Interviewer: The target is a bacterial methylated-DNA--[protein]-cysteine S-methyltransferase, with this sequence: MLGCITFIKNVKKNSFAERVRDAVRQIPRGETRSYREVARAIGHPGAARAVGTVMKNNHDLSVPCHRVIRANGEIGGFNRGGSEAKKKLLKLESAI

The starting binder is a nanobody, numbered sequentially along its chain: EVQLVESGGGLVQAGGSLRLSCVASGIITDDDLMAWYRQPPGNERDWVATIFLGDTDYADSVKGRFTVSRDNAKNTLYLQMNSLEPEDTATYYCWDDGYDIWGQGTLVTVSS

Where does it sit?

Designer: Against target helix residues including F16, R49, A50 and T53, and loops spanning K9 to S15 and H44 to A47. All structures and binding effects here are computed, not measured. Each mutant is compared with the reference, the best design so far.

Interviewer: Take F52Y with D97Q. In CDR2, F52 packs against target F16, A50, T53 and V54. In CDR3, D97 contacts target F16 and H44 and forms salt bridges with K13 and R19.

Designer: Predicted affinity rises, and this mutant becomes the reference. Y52 covers the same largely hydrophobic patch, while Q97 still lies against target F16 and H44 but loses the salt bridges and hydrogen bonds. The contacts don't explain the gain.

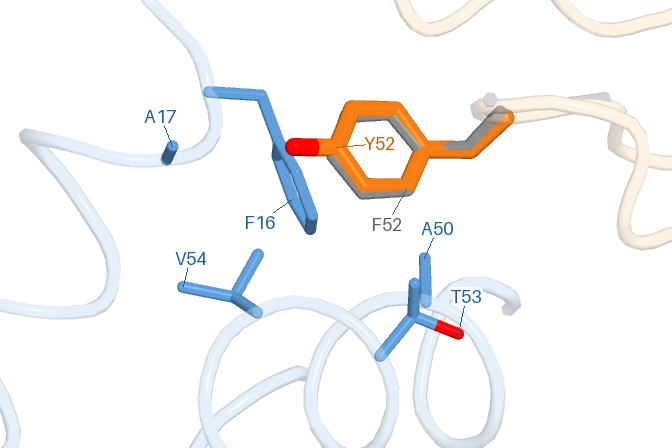
Close-up of F52Y near target F16, A50, T53 and V54, with the old side chain gray, the new one orange and target residues blue. Here and below, any dashes link polar atoms that lie close in one sampled model; only those that persist from model to model count as bonds in the text.

Interviewer: What about D55F and T56E in CDR2? D55 touches target R49 and hydrogen-bonds to T53, and T56's backbone bonds to R49.

Designer: Predicted affinity falls sharply. F55 rests on target T53, and E56 only grazes R49. The lost hydrogen bonds may contribute, despite new contacts from binder L33 and Y37 to target H44.

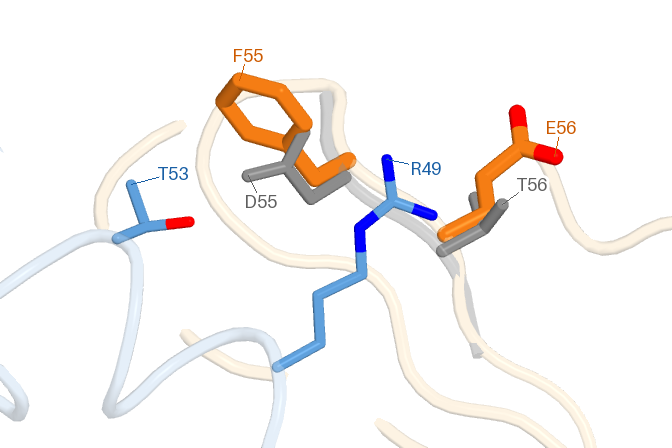
Close-up of D55F and T56E with target R49 and T53.

Interviewer: And Y52V with D55K, changing the ring on the hydrophobic patch and the acid beside target R49?

Designer: Predicted affinity decreases. V52 reaches only target F16, K55 lies against R49 and A50, and binder T50 loses its hydrogen bond to target G46. Valine is probably too small for the patch, and lysine puts positive charge beside an arginine.

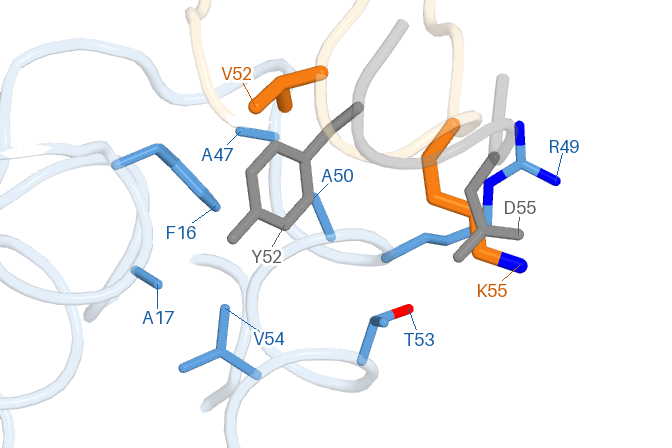
Close-up of Y52V and D55K with target F16, R49, A50, T53 and V54.

Interviewer: L33 in CDR1 touches target F16, while G98 in CDR3 skims target K12 and K13. What do L33F and G98L do?

Designer: They bring a large fall in predicted affinity, and the binder has no reliable placement. Either larger side chain might crowd the interface.

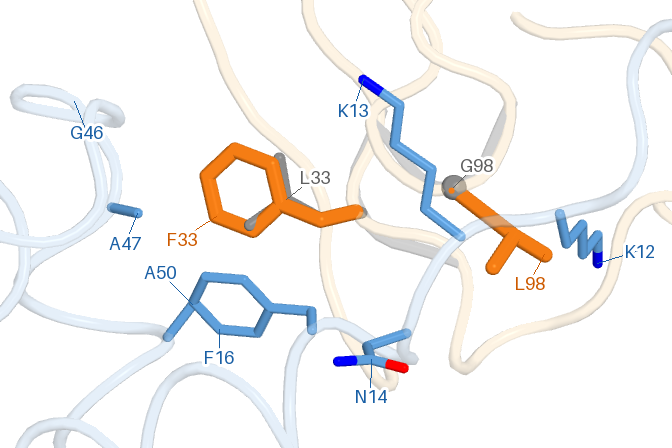
Close-up of L33F and G98L, laid onto the reference pose, with target K12, K13 and F16.

Interviewer: Next is T50I with Q97L. In CDR2, T50 hydrogen-bonds to the backbone of target G46, and Q97 lies against target F16 and H44.

Designer: Predicted affinity falls steeply, leaving the pose uncertain. Both mutations remove polar groups, and isoleucine has no hydroxyl to offer that backbone.

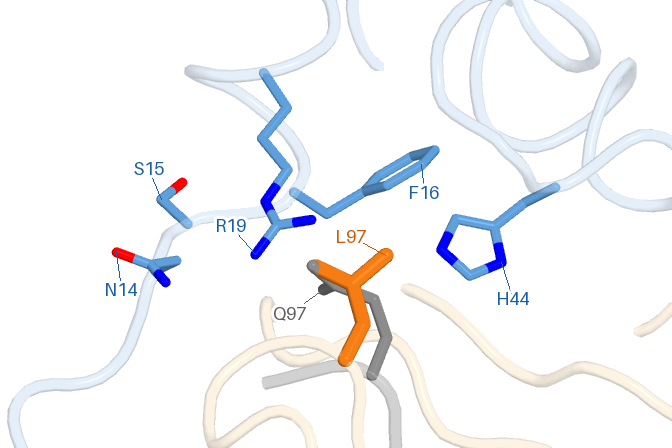
Close-up of Q97L with target F16, R19 and H44.

Interviewer: Suppose T50I, at that same backbone contact, comes with Y99N in CDR3, where the tyrosine touches target N10 and K12?

Designer: Predicted affinity again decreases greatly, with no dependable pose. The shared T50I casts suspicion on losing the hydroxyl, though it never appears alone.

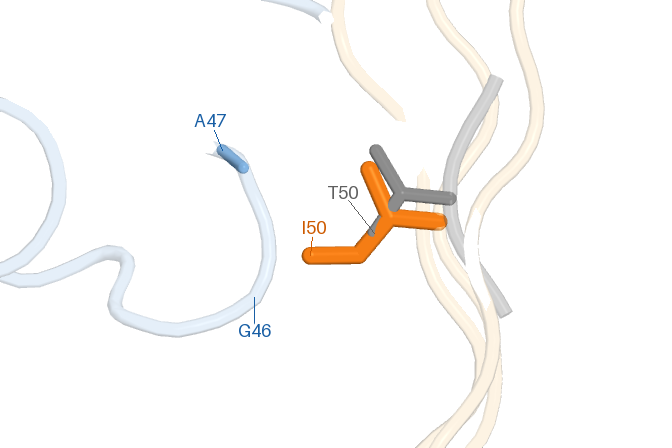
Close-up of T50I with target G46 and A47.

Interviewer: How about Y52L and Y99T, replacing the rings on the target's hydrophobic patch and beside its K12?

Designer: The decrease in predicted affinity is large, and the arrangement of the complex is unclear. These smaller side chains may cover too little surface.

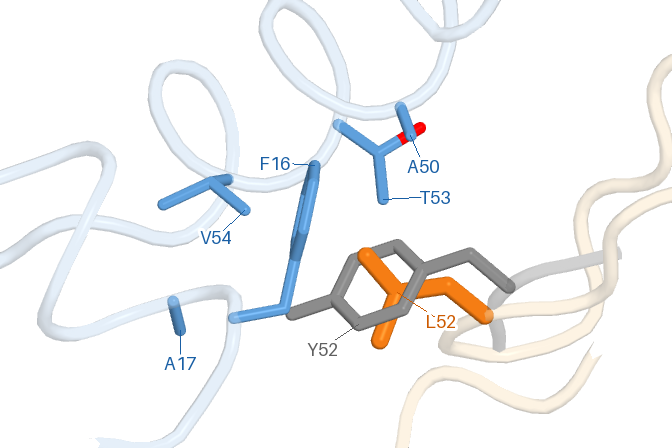
Close-up of Y52L with target F16, A50, T53 and V54.

Interviewer: Y52W and Y99F keep both of those contact positions aromatic. What happens?

Designer: Predicted affinity falls a long way, and no convincing pose emerges. Aromatic character alone seems insufficient: tryptophan may be too broad, or the hydroxyl at 99 may matter.

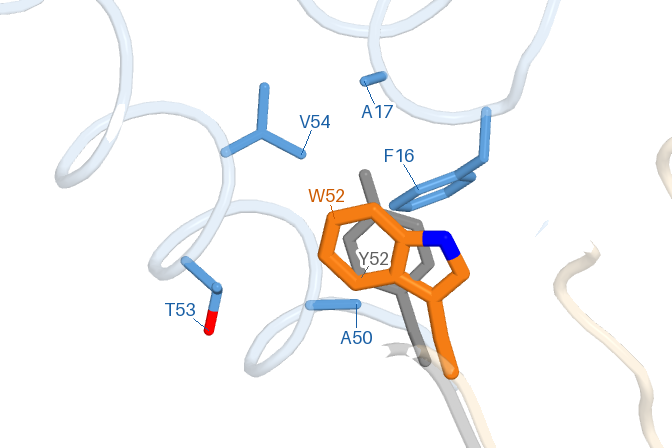
Close-up of Y52W with target F16, A50, T53 and V54.

Interviewer: Consider T50D with Y52V, at the contacts with target G46 and the hydrophobic patch.

Designer: Predicted affinity decreases sharply, and the binder's position is unresolved. Charged aspartate cannot donate a hydrogen bond as threonine can, and valine probably underfills the patch.

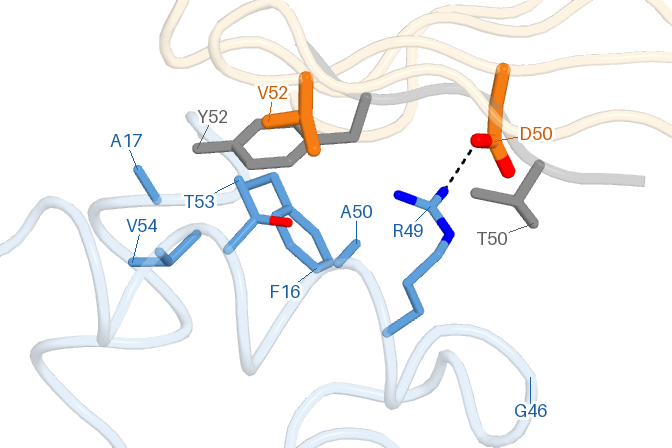
Close-up of T50D and Y52V with target F16, G46, A50, T53 and V54.

Interviewer: Y52F restores the original ring on that patch, and G98E replaces the glycine near target K12 and K13. How does the pair fare?

Designer: Predicted affinity falls heavily, without a trustworthy pose. Phenylalanine fits in the starting design, so glutamate is suspect despite the nearby lysines, but the effects aren't separated.

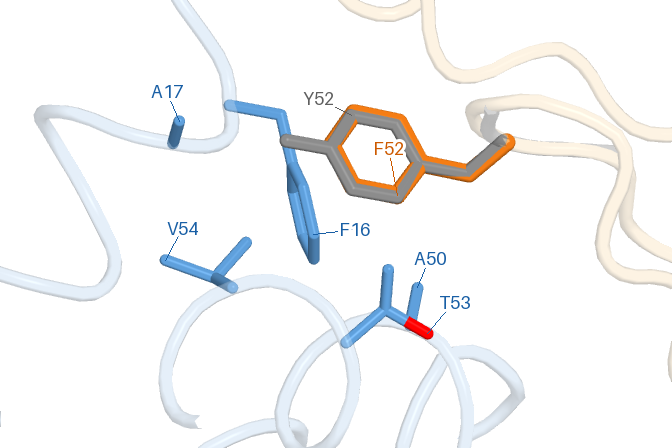
Close-up of Y52F with target F16, A50, T53 and V54.

Interviewer: L33 and Y52 both touch target F16. What about L33I with Y52W?

Designer: There is a large decrease in predicted affinity, and no settled binding mode. Both stay hydrophobic, so shape around target F16 may be the problem.

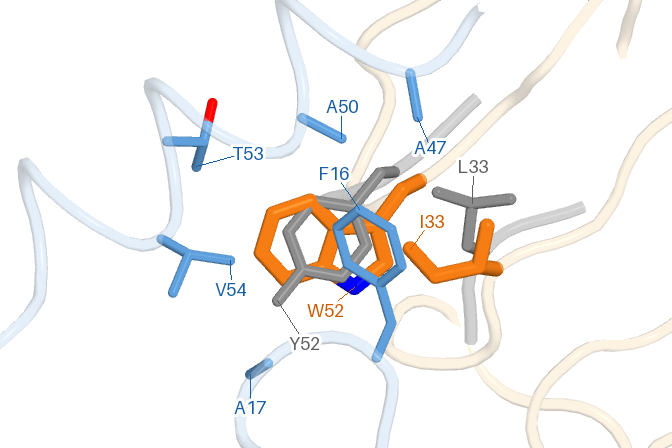
Close-up of L33I and Y52W with target F16, A47, A50 and V54.

Interviewer: In CDR1, D32 forms a salt bridge with target K12, and L33 meets target F16. And with D32N and L33K?

Designer: Predicted affinity falls far, with the docking left in doubt. Asparagine gives up the salt bridge, and lysine adds positive charge at a hydrophobic contact on an already basic surface.

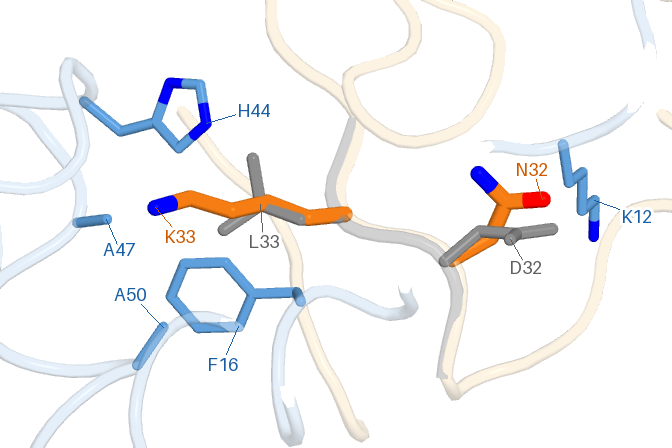
Close-up of D32N and L33K, laid onto the reference pose, with target K12 and F16.

Interviewer: Now L33D and G98V, again beside target F16 and the two lysines?

Designer: Predicted affinity decreases steeply, and the pose is unreliable. Burying an acid against target F16 is probably costly, and branched valine may suit the CDR3 loop poorly.

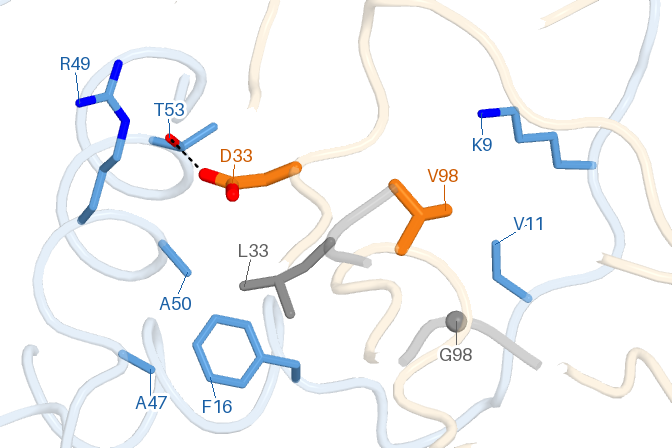
Close-up of L33D and G98V with target K9, V11, F16 and A47.

Interviewer: D57 in CDR2 lies against target R49. What if D57F accompanies Y52W on the hydrophobic patch?

Designer: A large fall in predicted affinity follows, with no clear placement. Every mutant carrying W52 fares badly, though here removing an acid beside the arginine could also be responsible.

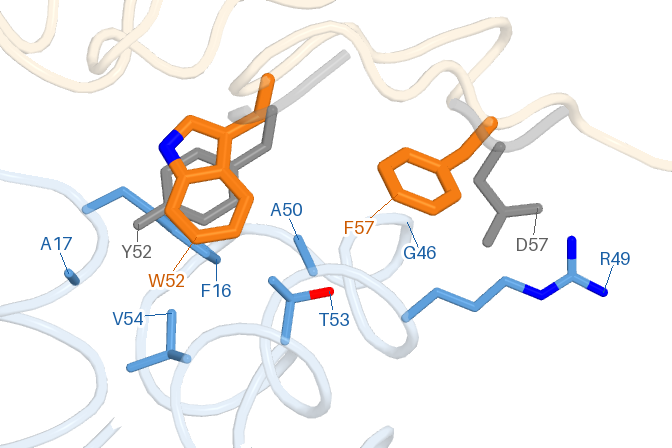
Close-up of Y52W and D57F with target F16, G46, R49 and T53.

Interviewer: Also in CDR2, take L53Q and D57E. The leucine rests on target T53, and the aspartate on target R49.

Designer: Predicted affinity increases, and both mutations enter the reference. E57 touches target G46 and hydrogen-bonds to the backbone of A48 and R49, while Q53 only brushes target T53 and N57. Binder Q97 gains a bond to target N14, and V2 loses one to target N10. Glutamate's extra reach is a plausible cause, though it isn't isolated.

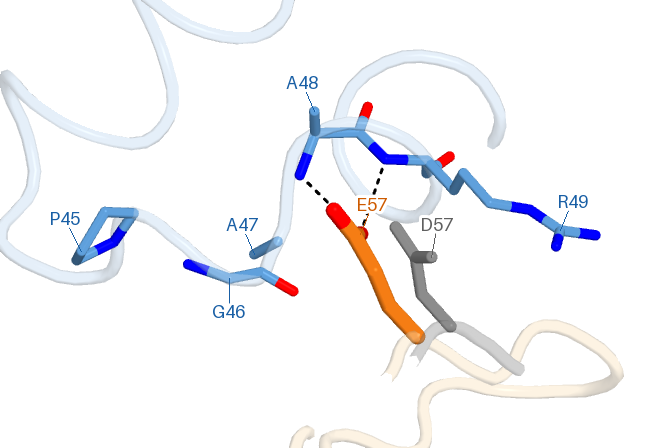
Close-up of D57E with target G46, A48 and R49.

Interviewer: What do Q53G and E57D do to that light contact with target T53 and N57, and to those backbone bonds?

Designer: Predicted affinity falls greatly. G53 has no consistent target contact, and D57 hardly reaches target G46 and R49. The charge is unchanged, which suggests length matters at 57, although glycine may also loosen the loop.

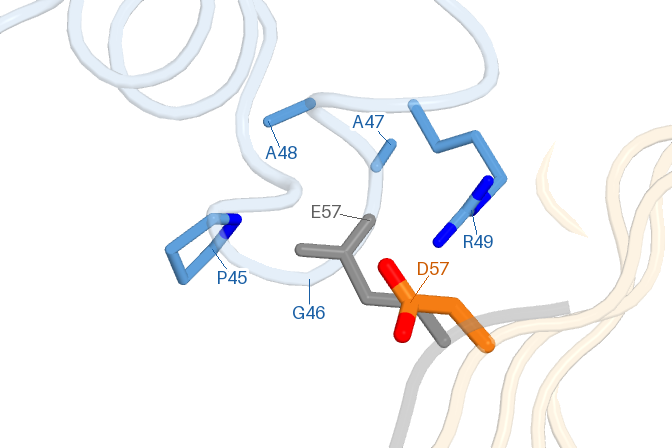
Close-up of E57D with target G46, A48 and R49.

Interviewer: And E57L with Y99F? E57 holds the backbone of target A48 and R49, while Y99 now just grazes target N10.

Designer: Predicted affinity decreases markedly, and the complex is poorly defined. Leucine cannot accept glutamate's hydrogen bonds, a likely cost, but Y99F also features in an earlier large fall.

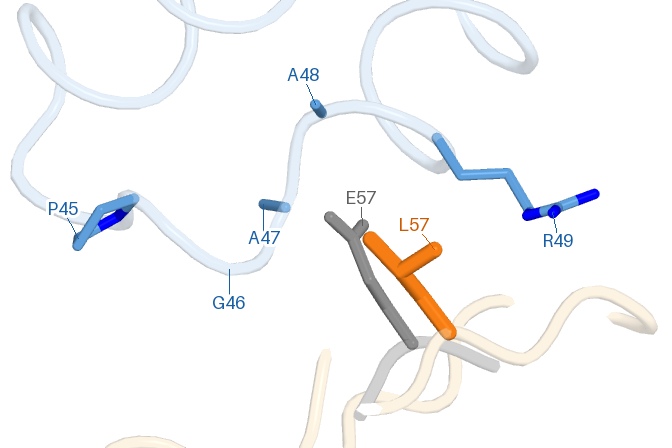
Close-up of E57L with target G46, A48 and R49.

Interviewer: Take D55A with G98D. Here D55 has a salt bridge to target R49 and a hydrogen bond to T53, and G98 skims target K12 and K13.

Designer: Predicted affinity rises, making this the reference. A55 simply rests on target R49, so the acid is dispensable in this combination. D98 packs against target K12 and S15 and hydrogen-bonds to the F16 backbone. Binder Q97 trades bonds to the backbone of target N14 and F16 for one to R19. A short acid may fit at 98 where leucine, valine and the longer glutamate seem not to.

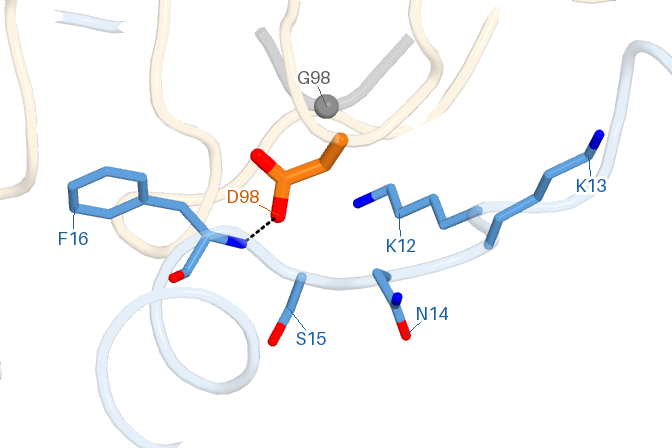
Close-up of G98D with target K12, S15 and F16.

Interviewer: What about G54D and Q97H? G54 in CDR2 has no lasting target contact, while Q97 touches target F16 and H44 and bonds to R19.

Designer: Predicted affinity increases, and both are kept. H97 retains those contacts, packs against target N14 and hydrogen-bonds to its backbone, while binder L33 gains contact with target A47. A ring that both packs and hydrogen-bonds probably suits this spot. D54 still makes no steady contact, though an indirect contribution is possible.

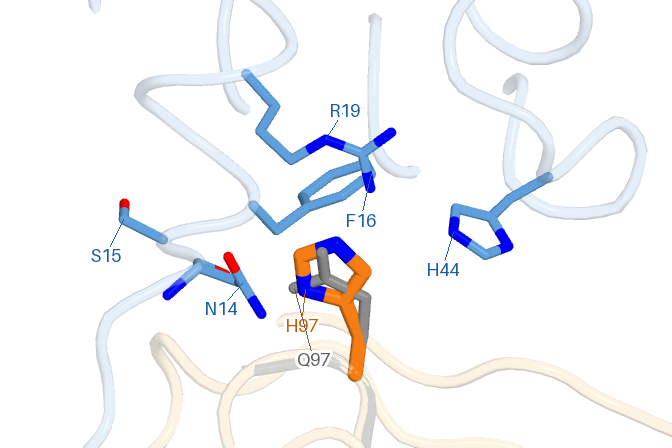
Close-up of Q97H with target N14, F16, R19 and H44.

Interviewer: Which design is best overall?

Designer: That last mutant, with a confidently modelled interface and a large rise in predicted affinity over the start. It carries F52Y, L53Q, G54D, D55A, D57E, D97H and G98D: EVQLVESGGGLVQAGGSLRLSCVASGIITDDDLMAWYRQPPGNERDWVATIYQDATEYADSVKGRFTVSRDNAKNTLYLQMNSLEPEDTATYYCWDHDYDIWGQGTLVTVSS

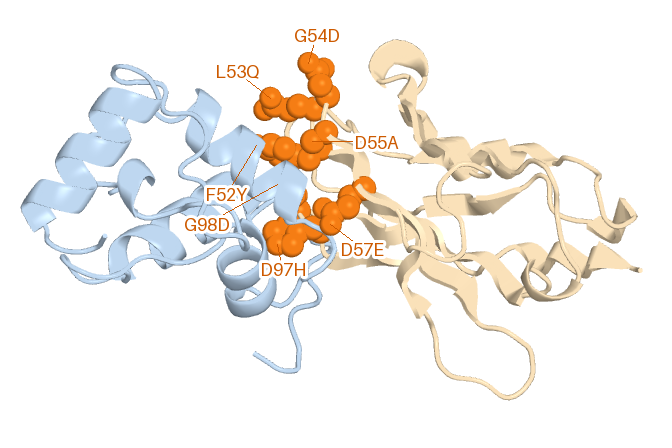
The whole final complex, with the target pale blue, the binder pale orange and side chains that differ from the start as orange spheres.

Interviewer: So what does this target want from a binder?

Designer: Mutations come in pairs, so each preference is an inference. The predictions favor a hydrophobic core around target F16, formed by binder L33 and a tyrosine at 52 that also covers target A50, T53 and V54.

Around it, they favor polar side chains that reach the target's backbone: threonine at 50 for target G46, glutamate at 57 for A48 and R49, histidine at 97 for N14, and aspartate at 98 for F16. Binder D32 and Y99 are worth keeping beside target K12, and alanine suffices at 55.

They disfavor smaller aliphatic residues or tryptophan at 52, charge or altered shape at 33, lysine or phenylalanine at 55, and hydrophobic replacements at 50, 57, 97 and 98. Negative charge seems to suit this basic surface only where the side chain's length and position fit.